# Designing a nanobody against a Providencia fimbrial biogenesis chaperone

The target is a fimbrial biogenesis chaperone from Providencia: MKKIFFSICICLFSISNISQASGISVGGTRFVYEENKREIDIPIFNSDKEKPFLIQSWVSPFNGEGKAPFIATPPLFRIEPDTNGSARISYIGEPINSNEEKIYLLNIKSIPPKNNSIENELQIIINSQFKLFFKVERY

The starting nanobody, numbered sequentially rather than by an antibody scheme, is: QVQLAESGGGLVQPGGSLRLSCSASGGDEEIYKMGWYRQAPGKQRELVASINIDDPDVTNYADSVKGRFTISRDNVEKRVYLEMNNLKPEDTAVYYCNAMTIEEDYWGQGTQVTVSS

The two are predicted to dock like this:
């Protein structure tokens, strides 16, 4: 009984090592931008104790082509180990009529350090996409 | 060990123009962003402009310089330029080139820009 349980635990640990997260997490699963706001902040966390990451942020159209009327500031920055950062998203388009509701994609790309001694290590660049809802105030 | 060399500073009258140049050499670290910061006496160093190396259409400007300054990149020589037009006395500062890698930031020695009325 106990030996079987220990063997199962060992196998579970081995399985859990198949998928490796970057240590970067974004503080939210969907974001709402109200037309009357100057900006929204996207909190980004680096829980890795040793590795810095570069964060590249931009907004794209929901259908994936062209430019979205937003800027990310800063568009590219480093998050030090065990620290937090944020990307500021600002609408830069023309005023929208009350009948125009749109969904965009917020892109957060994390770029890990290069390791010149990685013979069998996978380097994973994660591109996370979130829905950004543009809400027009109606009257 | 990335090394940055700046040039193009100087003395100019208000309304004038200057072009700063910065070249990166040495090191085997990949540079992802280059830009310009400035520091006036008694003030903290502040961003002026930056440009993404992989996508030079992606730029970032301080509000105080938008419409007057333009950052650009030379594809052939790891080099960036800052074109400064309609210069004002408040633009007087030491301008530092910056290059960002994943691990750290590198800085030039700085070039003085003086706009004298």
């Amino acid at each position: 009984m106990k030996k079987i349980f220990f063997s199962i635990c060992i196998c579970l640990f081995s399985i859990s090592n198949i998928s490796q997260a970057s240590g970067i997490s974004v503080g939210g699963t969907r974001f709402v931008y109200e037309e009357n706001k100057r900006e929204i902040d996207i909190p980004i966390f680096n829980s890795d104790k040793e590795k810095p990451f570069l964060i590249q942020s931009w907004v794209s159209p929901f259908n994936g082509e062209g430019k979205a009327p937003f800027i990310a500031t800063p568009p590219l920055f480093r998050i030090e180990p065990d620290t937090n950062g944020s990307a500021r998203i600002s609408y830069i388009g023309e005023p929208i009529n009350s009948n125009e509701e749109k969904i965009y994609l917020l892109n957060i790309k994390s770029i890990p350090p290069k390791n010149n001694s990685i013979e069998n290590e996978l380097q994973i660049i994660i591109n996370s996409q979130f829905k950004l809802f543009f809400k027009v105030e109606r009257y | 060990q990335v090394q940055l060399a700046e040039s193009g500073g100087g003395l100019v009258q208000p309304g004038g123009s200057l072009r700063l140049s910065c070249s990166a050499s040495g090191g085997d670290e990949e540079i992802y962003k280059m830009g310009w910061y400035r520091q006036a006496p008694g003030k903290q160093r502040e961003l002026v402009a930056s440009i993404n190396i992989d996508d030079p259409d992606v730029t970032n400007y301080a509000d105080s310089v938008k419409g007057r300054f333009t950052i650009s990149r030379d594809n052939v020589e790891k080099r960036v330029y800052l074109e400064m037009n309609n210069l004002k006395p408040e633009d007087t500062a030491v301008y530092y080139c910056n290059a960002m890698t994943i691990e750290e930031d590198y800085w030039g020695q700085g070039t003085q820009v003086t706009v004298s009325s």

All structures here are predicted, and every effect comes from comparing computed interfaces rather than from measurement.

1. Is a nanobody with glutamate in place of both Ile102 and Asp105 worth synthesizing for tighter binding? No, it is predicted to bind far worse. In the starting design, these CDR3 residues do different jobs: Ile102 rests against the target's Leu54, Pro112 and Pro113, while Asp105 forms a salt bridge with target Arg78. The candidate cannot be placed reliably on the target, and the two replacements cannot be judged separately.

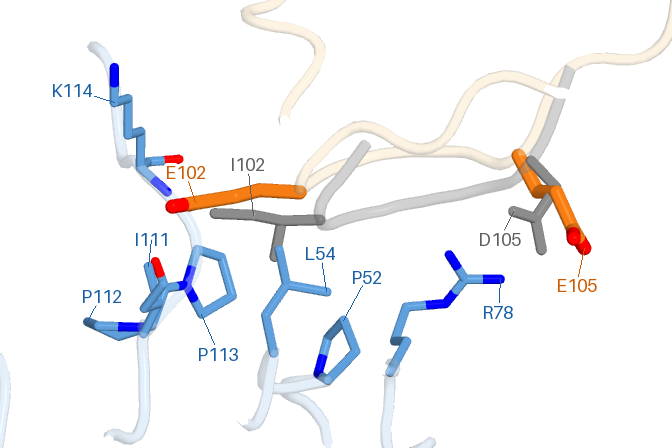
Glutamates in place of Ile102 and Asp105, overlaid on the earlier pose near target Leu54, Arg78 and Pro112, with old side chains gray, new ones orange and target residues blue. The close-ups each come from a single predicted structure, whose polar contacts are dashed; some don't hold up in repeat predictions, and the text doesn't count them.

2. Is it true that a candidate with aspartate in place of Ile102 binds about as well as the parent sequence? No, its predicted binding is much weaker, and no dependable bound arrangement emerges. The likely cause is that a short, charged side chain cannot cover the nonpolar target surface that isoleucine occupies.

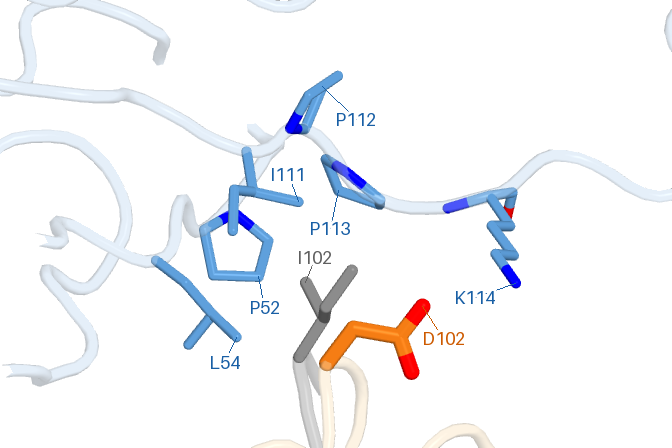
Aspartate in place of Ile102, overlaid on the earlier pose beside target Leu54, Pro112 and Pro113.

3. Could leucine in place of Tyr32, with serine in place of Ile53, boost the nanobody's affinity? No, predicted binding falls sharply. Tyr32 in CDR1 lies against target Leu54 and Ile111, whereas Ile53 in CDR2 has no consistent target contact. That makes losing the ring the more obvious suspect, but the candidate's position is uncertain, and Ile53 could matter for loop shape.

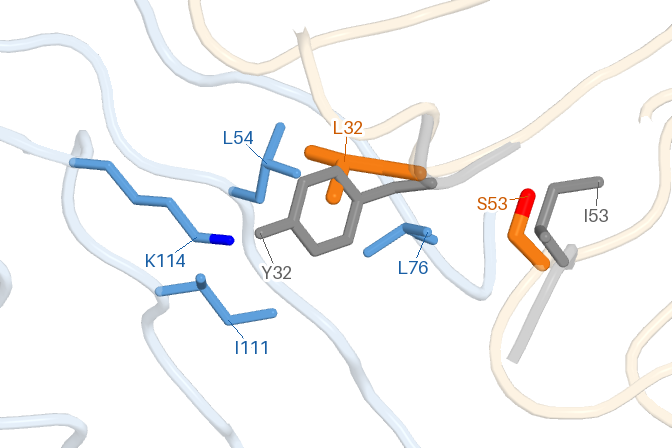
Leucine in place of Tyr32 and serine in place of Ile53, overlaid on the earlier pose near target Leu54, Leu76 and Ile111.

4. How do glycine in place of Glu30 and glutamate in place of Asp105 affect the bound state? They are predicted to destabilise it greatly. In the parent sequence, Glu30 pairs with target Lys114 and Asp105 with target Arg78. Glycine removes one charge and glutamate pushes the other farther out, so both salt bridges may suffer, though there is no trustworthy pose to confirm it.

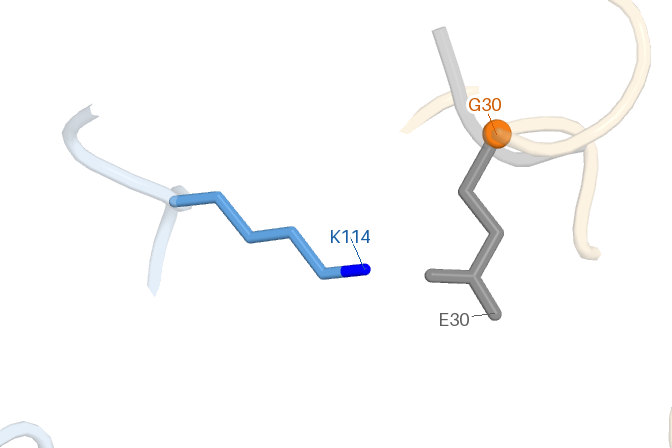
Glycine in place of Glu30, overlaid on the earlier pose beside target Lys114.

5. If the budget covers only improvements, does glutamine in place of Lys33, with arginine in place of Glu104, qualify? It does; predicted binding goes up. Lys33 hydrogen-bonds to the backbone of target Leu76, a residue that Gln33 only grazes. Meanwhile, Glu104's faint contact with target Arg78 gives way to a backbone hydrogen bond from Arg104. Better backbone pairing may explain the gain, but neither replacement is tested alone. Both enter the parent sequence.

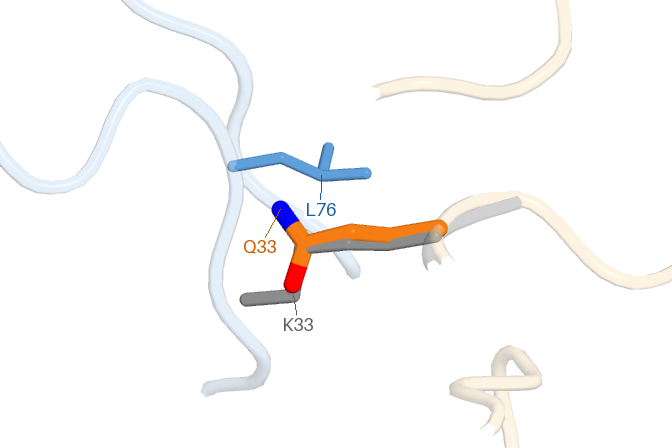
Glutamine in place of Lys33, beside target Leu76.

6. Is leucine in place of Val58, with threonine in place of Asp105, worth making for tighter binding? No, this candidate is expected to bind far worse. Nanobody position 58 trades target Pro75 for Gln56, and the salt bridge to target Arg78 becomes a hydrogen bond. The nanobody's Ile102 also loses a backbone hydrogen bond to Arg78, although its Gln33 settles against target Leu76. A looser hold on Arg78 is a plausible cause, but either replacement could contribute.

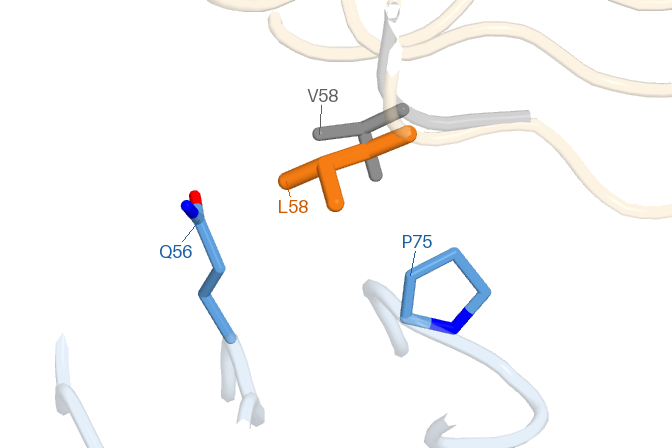
Leucine in place of Val58, near target Gln56 and Pro75.

7. Is it true that glutamate in place of Tyr32 leaves binding about equal to that of the parent sequence? No, the candidate is predicted to bind worse. Glutamate still meets target Leu54 but loses tyrosine's contact with target Ile111. A broad aromatic ring probably suits these two hydrophobic side chains better than a carboxylate does.

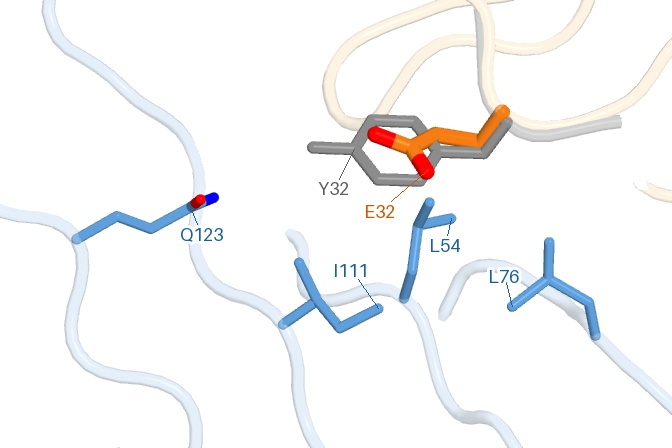
Glutamate in place of Tyr32, near target Leu54 and Ile111.

8. Could glutamine in place of Ile102 strengthen binding? No, modelled binding declines. Glutamine keeps the contacts with target Leu54, Pro112 and Pro113 and the backbone bond to Arg78, and adds hydrogen bonds to the backbones of target Pro52 and Ile111. However, it gives up packing against Ile111, and the nanobody's Asn52 comes away from target Leu76. The new bonds apparently fail to repay the lost packing and the cost of taking an amide out of water.

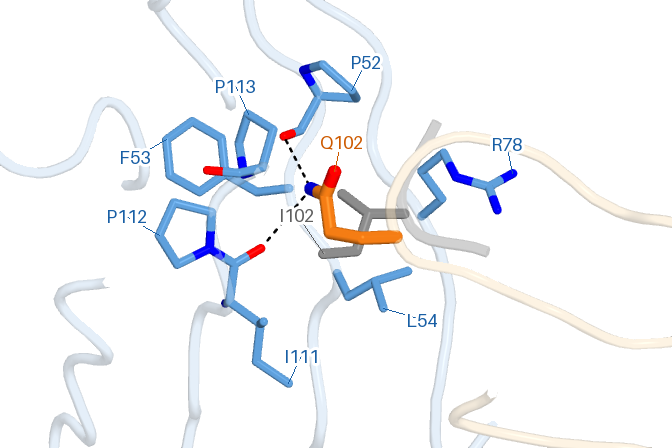
Glutamine in place of Ile102, among target Pro52, Leu54, Ile111, Pro112 and Pro113.

9. What do valine in place of Tyr32 and asparagine in place of Asp105 do to the bound state? The prediction is a large destabilisation, with no reliable placement of the nanobody. Valine is probably too small to span target Leu54 and Ile111, and neutral asparagine cannot form a salt bridge with target Arg78. How the loss divides between them is unknown.

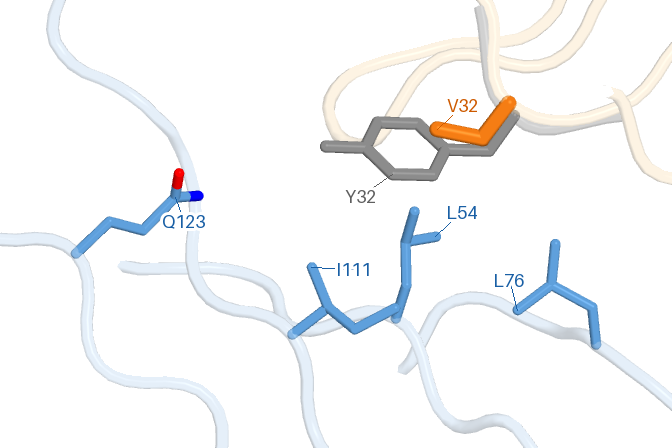
Valine in place of Tyr32, near target Leu54, Leu76 and Ile111.

10. With funds only for better binders, does leucine in place of Asn52 qualify? Yes, computed binding improves. Asparagine at this CDR2 position leans on target Leu76; leucine keeps that contact and also reaches target Gln56, while the nanobody's Gln33 closes against Leu76. A hydrophobic side chain seems a better neighbour for the target's leucine. Leu52 joins Gln33 and Arg104 in the parent sequence.

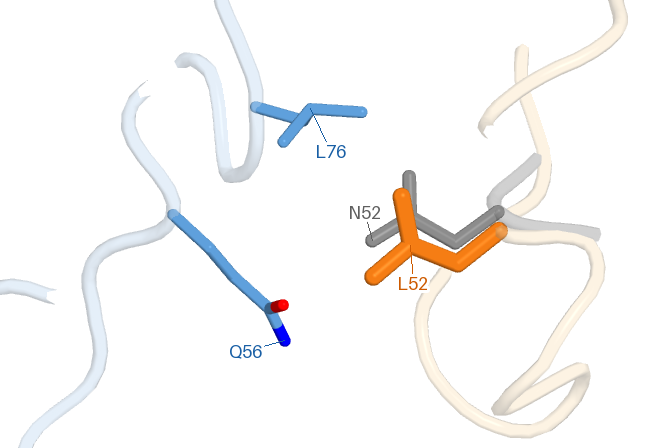
Leucine in place of Asn52, beside target Gln56 and Leu76.

11. Is a candidate with glutamate in place of the nanobody's Asp54 worth synthesizing to gain affinity? Probably not; predicted binding looks unchanged. Neither side chain makes a lasting target contact from this CDR2 position, so the extra length presumably has little to act on. The parent sequence keeps aspartate.

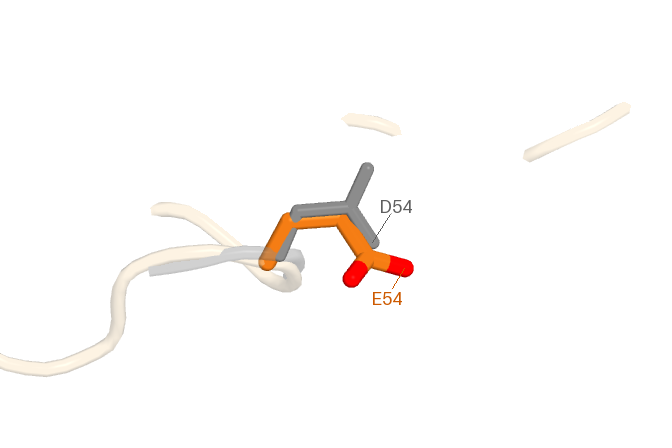
Glutamate in place of Asp54, with no target residue close enough to show.

12. Is it true that tyrosine in place of Asp105 gives roughly the same binding as the parent sequence? No, predicted binding is far weaker. Tyrosine lies against target Arg78 without the salt bridge. The nanobody's Thr101 and Arg104 also lose their backbone hydrogen bonds to Arg78. A new one from its Glu103, plus contacts of Leu52 with target Pro75 and Met100 with target Phe77, does not compensate. The charge pair may therefore help hold CDR3 in register.

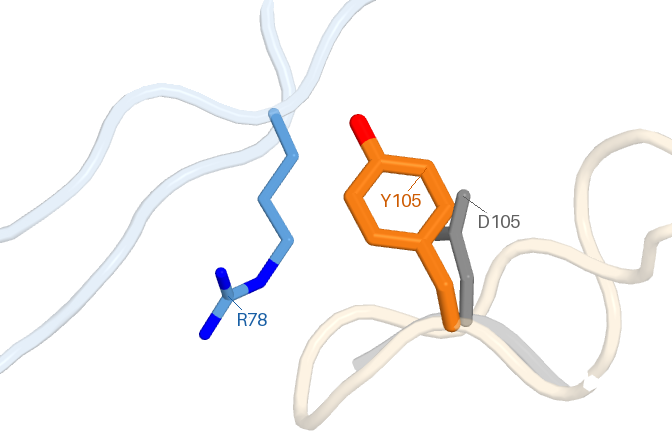
Tyrosine in place of Asp105, beside target Arg78.

13. Could valine in place of Thr101 raise affinity? No, binding is expected to stay about level. Both residues make a backbone hydrogen bond to target Arg78, which needs no side-chain hydroxyl, and their similar branched shapes probably support the same CDR3 conformation. Threonine stays in the parent sequence.

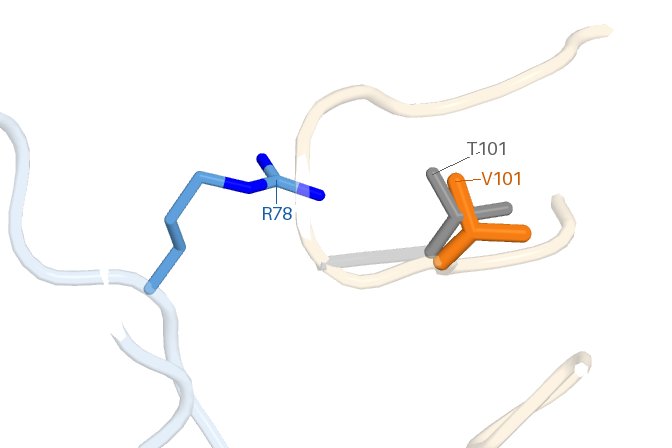
Valine in place of Thr101, beside target Arg78.

14. How does the bound state respond to leucine in place of Tyr32 and alanine in place of Leu52? It is heavily destabilised in the prediction. Leu32 retains target Leu54 but loses tyrosine's contact with target Ile111 and its hydrogen bond to target Gln123. Ala52 no longer reaches target Gln56 and only brushes Leu76. Both smaller side chains cover less of the target, so both may contribute.

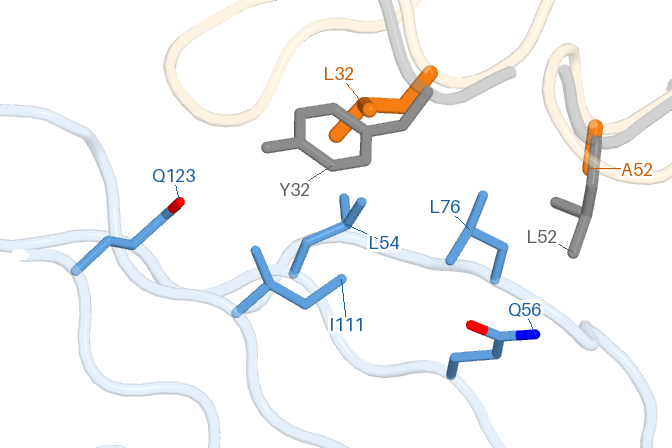
Leucine in place of Tyr32 and alanine in place of Leu52, near target Leu54, Gln56, Leu76, Ile111 and Gln123.

15. Does lysine in place of Ile102 earn a share of a budget reserved for improvements? It does not; predicted binding drops steeply. Lysine keeps the backbone bond to target Arg78 and the contact with Ile111, but abandons target Pro52, Leu54, Pro112 and Pro113. It gains a hydrogen bond to target Gln123, while the nanobody's Met100 meets target Phe77 and its Glu103 bonds to the backbone of target Lys114. These additions seem a poor exchange for a filled hydrophobic patch.

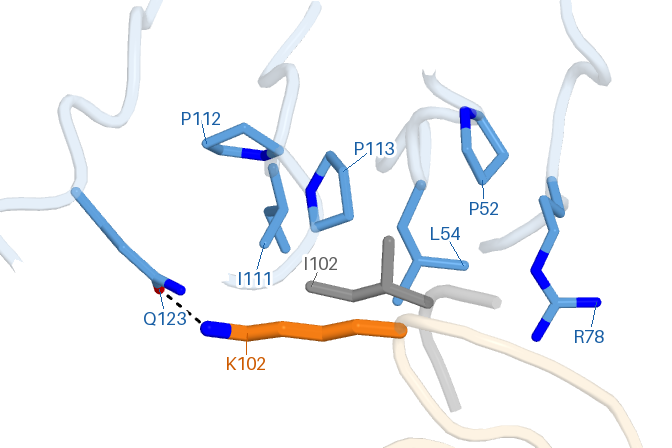
Lysine in place of Ile102, near target Leu54, Ile111, Pro112, Pro113 and Gln123.

The best design, predicted to bind far better than the start through a confidently modelled interface, carries glutamine in place of Lys33, leucine in place of Asn52 and arginine in place of Glu104: QVQLAESGGGLVQPGGSLRLSCSASGGDEEIYQMGWYRQAPGKQRELVASILIDDPDVTNYADSVKGRFTISRDNVEKRVYLEMNNLKPEDTAVYYCNAMTIERDYWGQGTQVTVSS

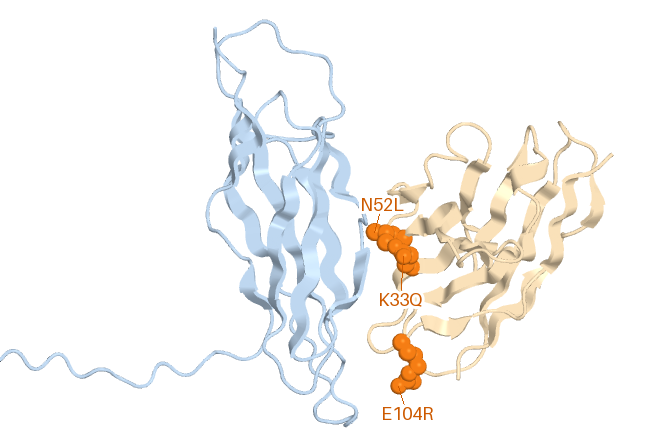
The final complex, with the target pale blue, the nanobody pale orange and the side chains that differ from the start as orange spheres.

The predictions favor a binder that covers this target's nonpolar surface. That means a branched hydrophobic residue like Ile102 against target Pro52, Leu54 and Ile111 through Pro113, an aromatic Tyr32 across target Leu54 and Ile111, and Leu52 against target Gln56 and Leu76. The nanobody's Val58, Asn60 and Met100 add packing, and its Glu30 pairs with target Lys114, though none of these is tested alone.

They also favor holding target Arg78 with a short, acidic Asp105 and with CDR3 backbone hydrogen bonds, and they support Gln33 and Arg104 as a pair. Conservative replacements at nanobody positions 54 and 101 make little predicted difference. The changes to avoid are polar or charged residues at 102, loss of the ring at 32 and loss of the salt bridge at 105, even when new contacts appear in return.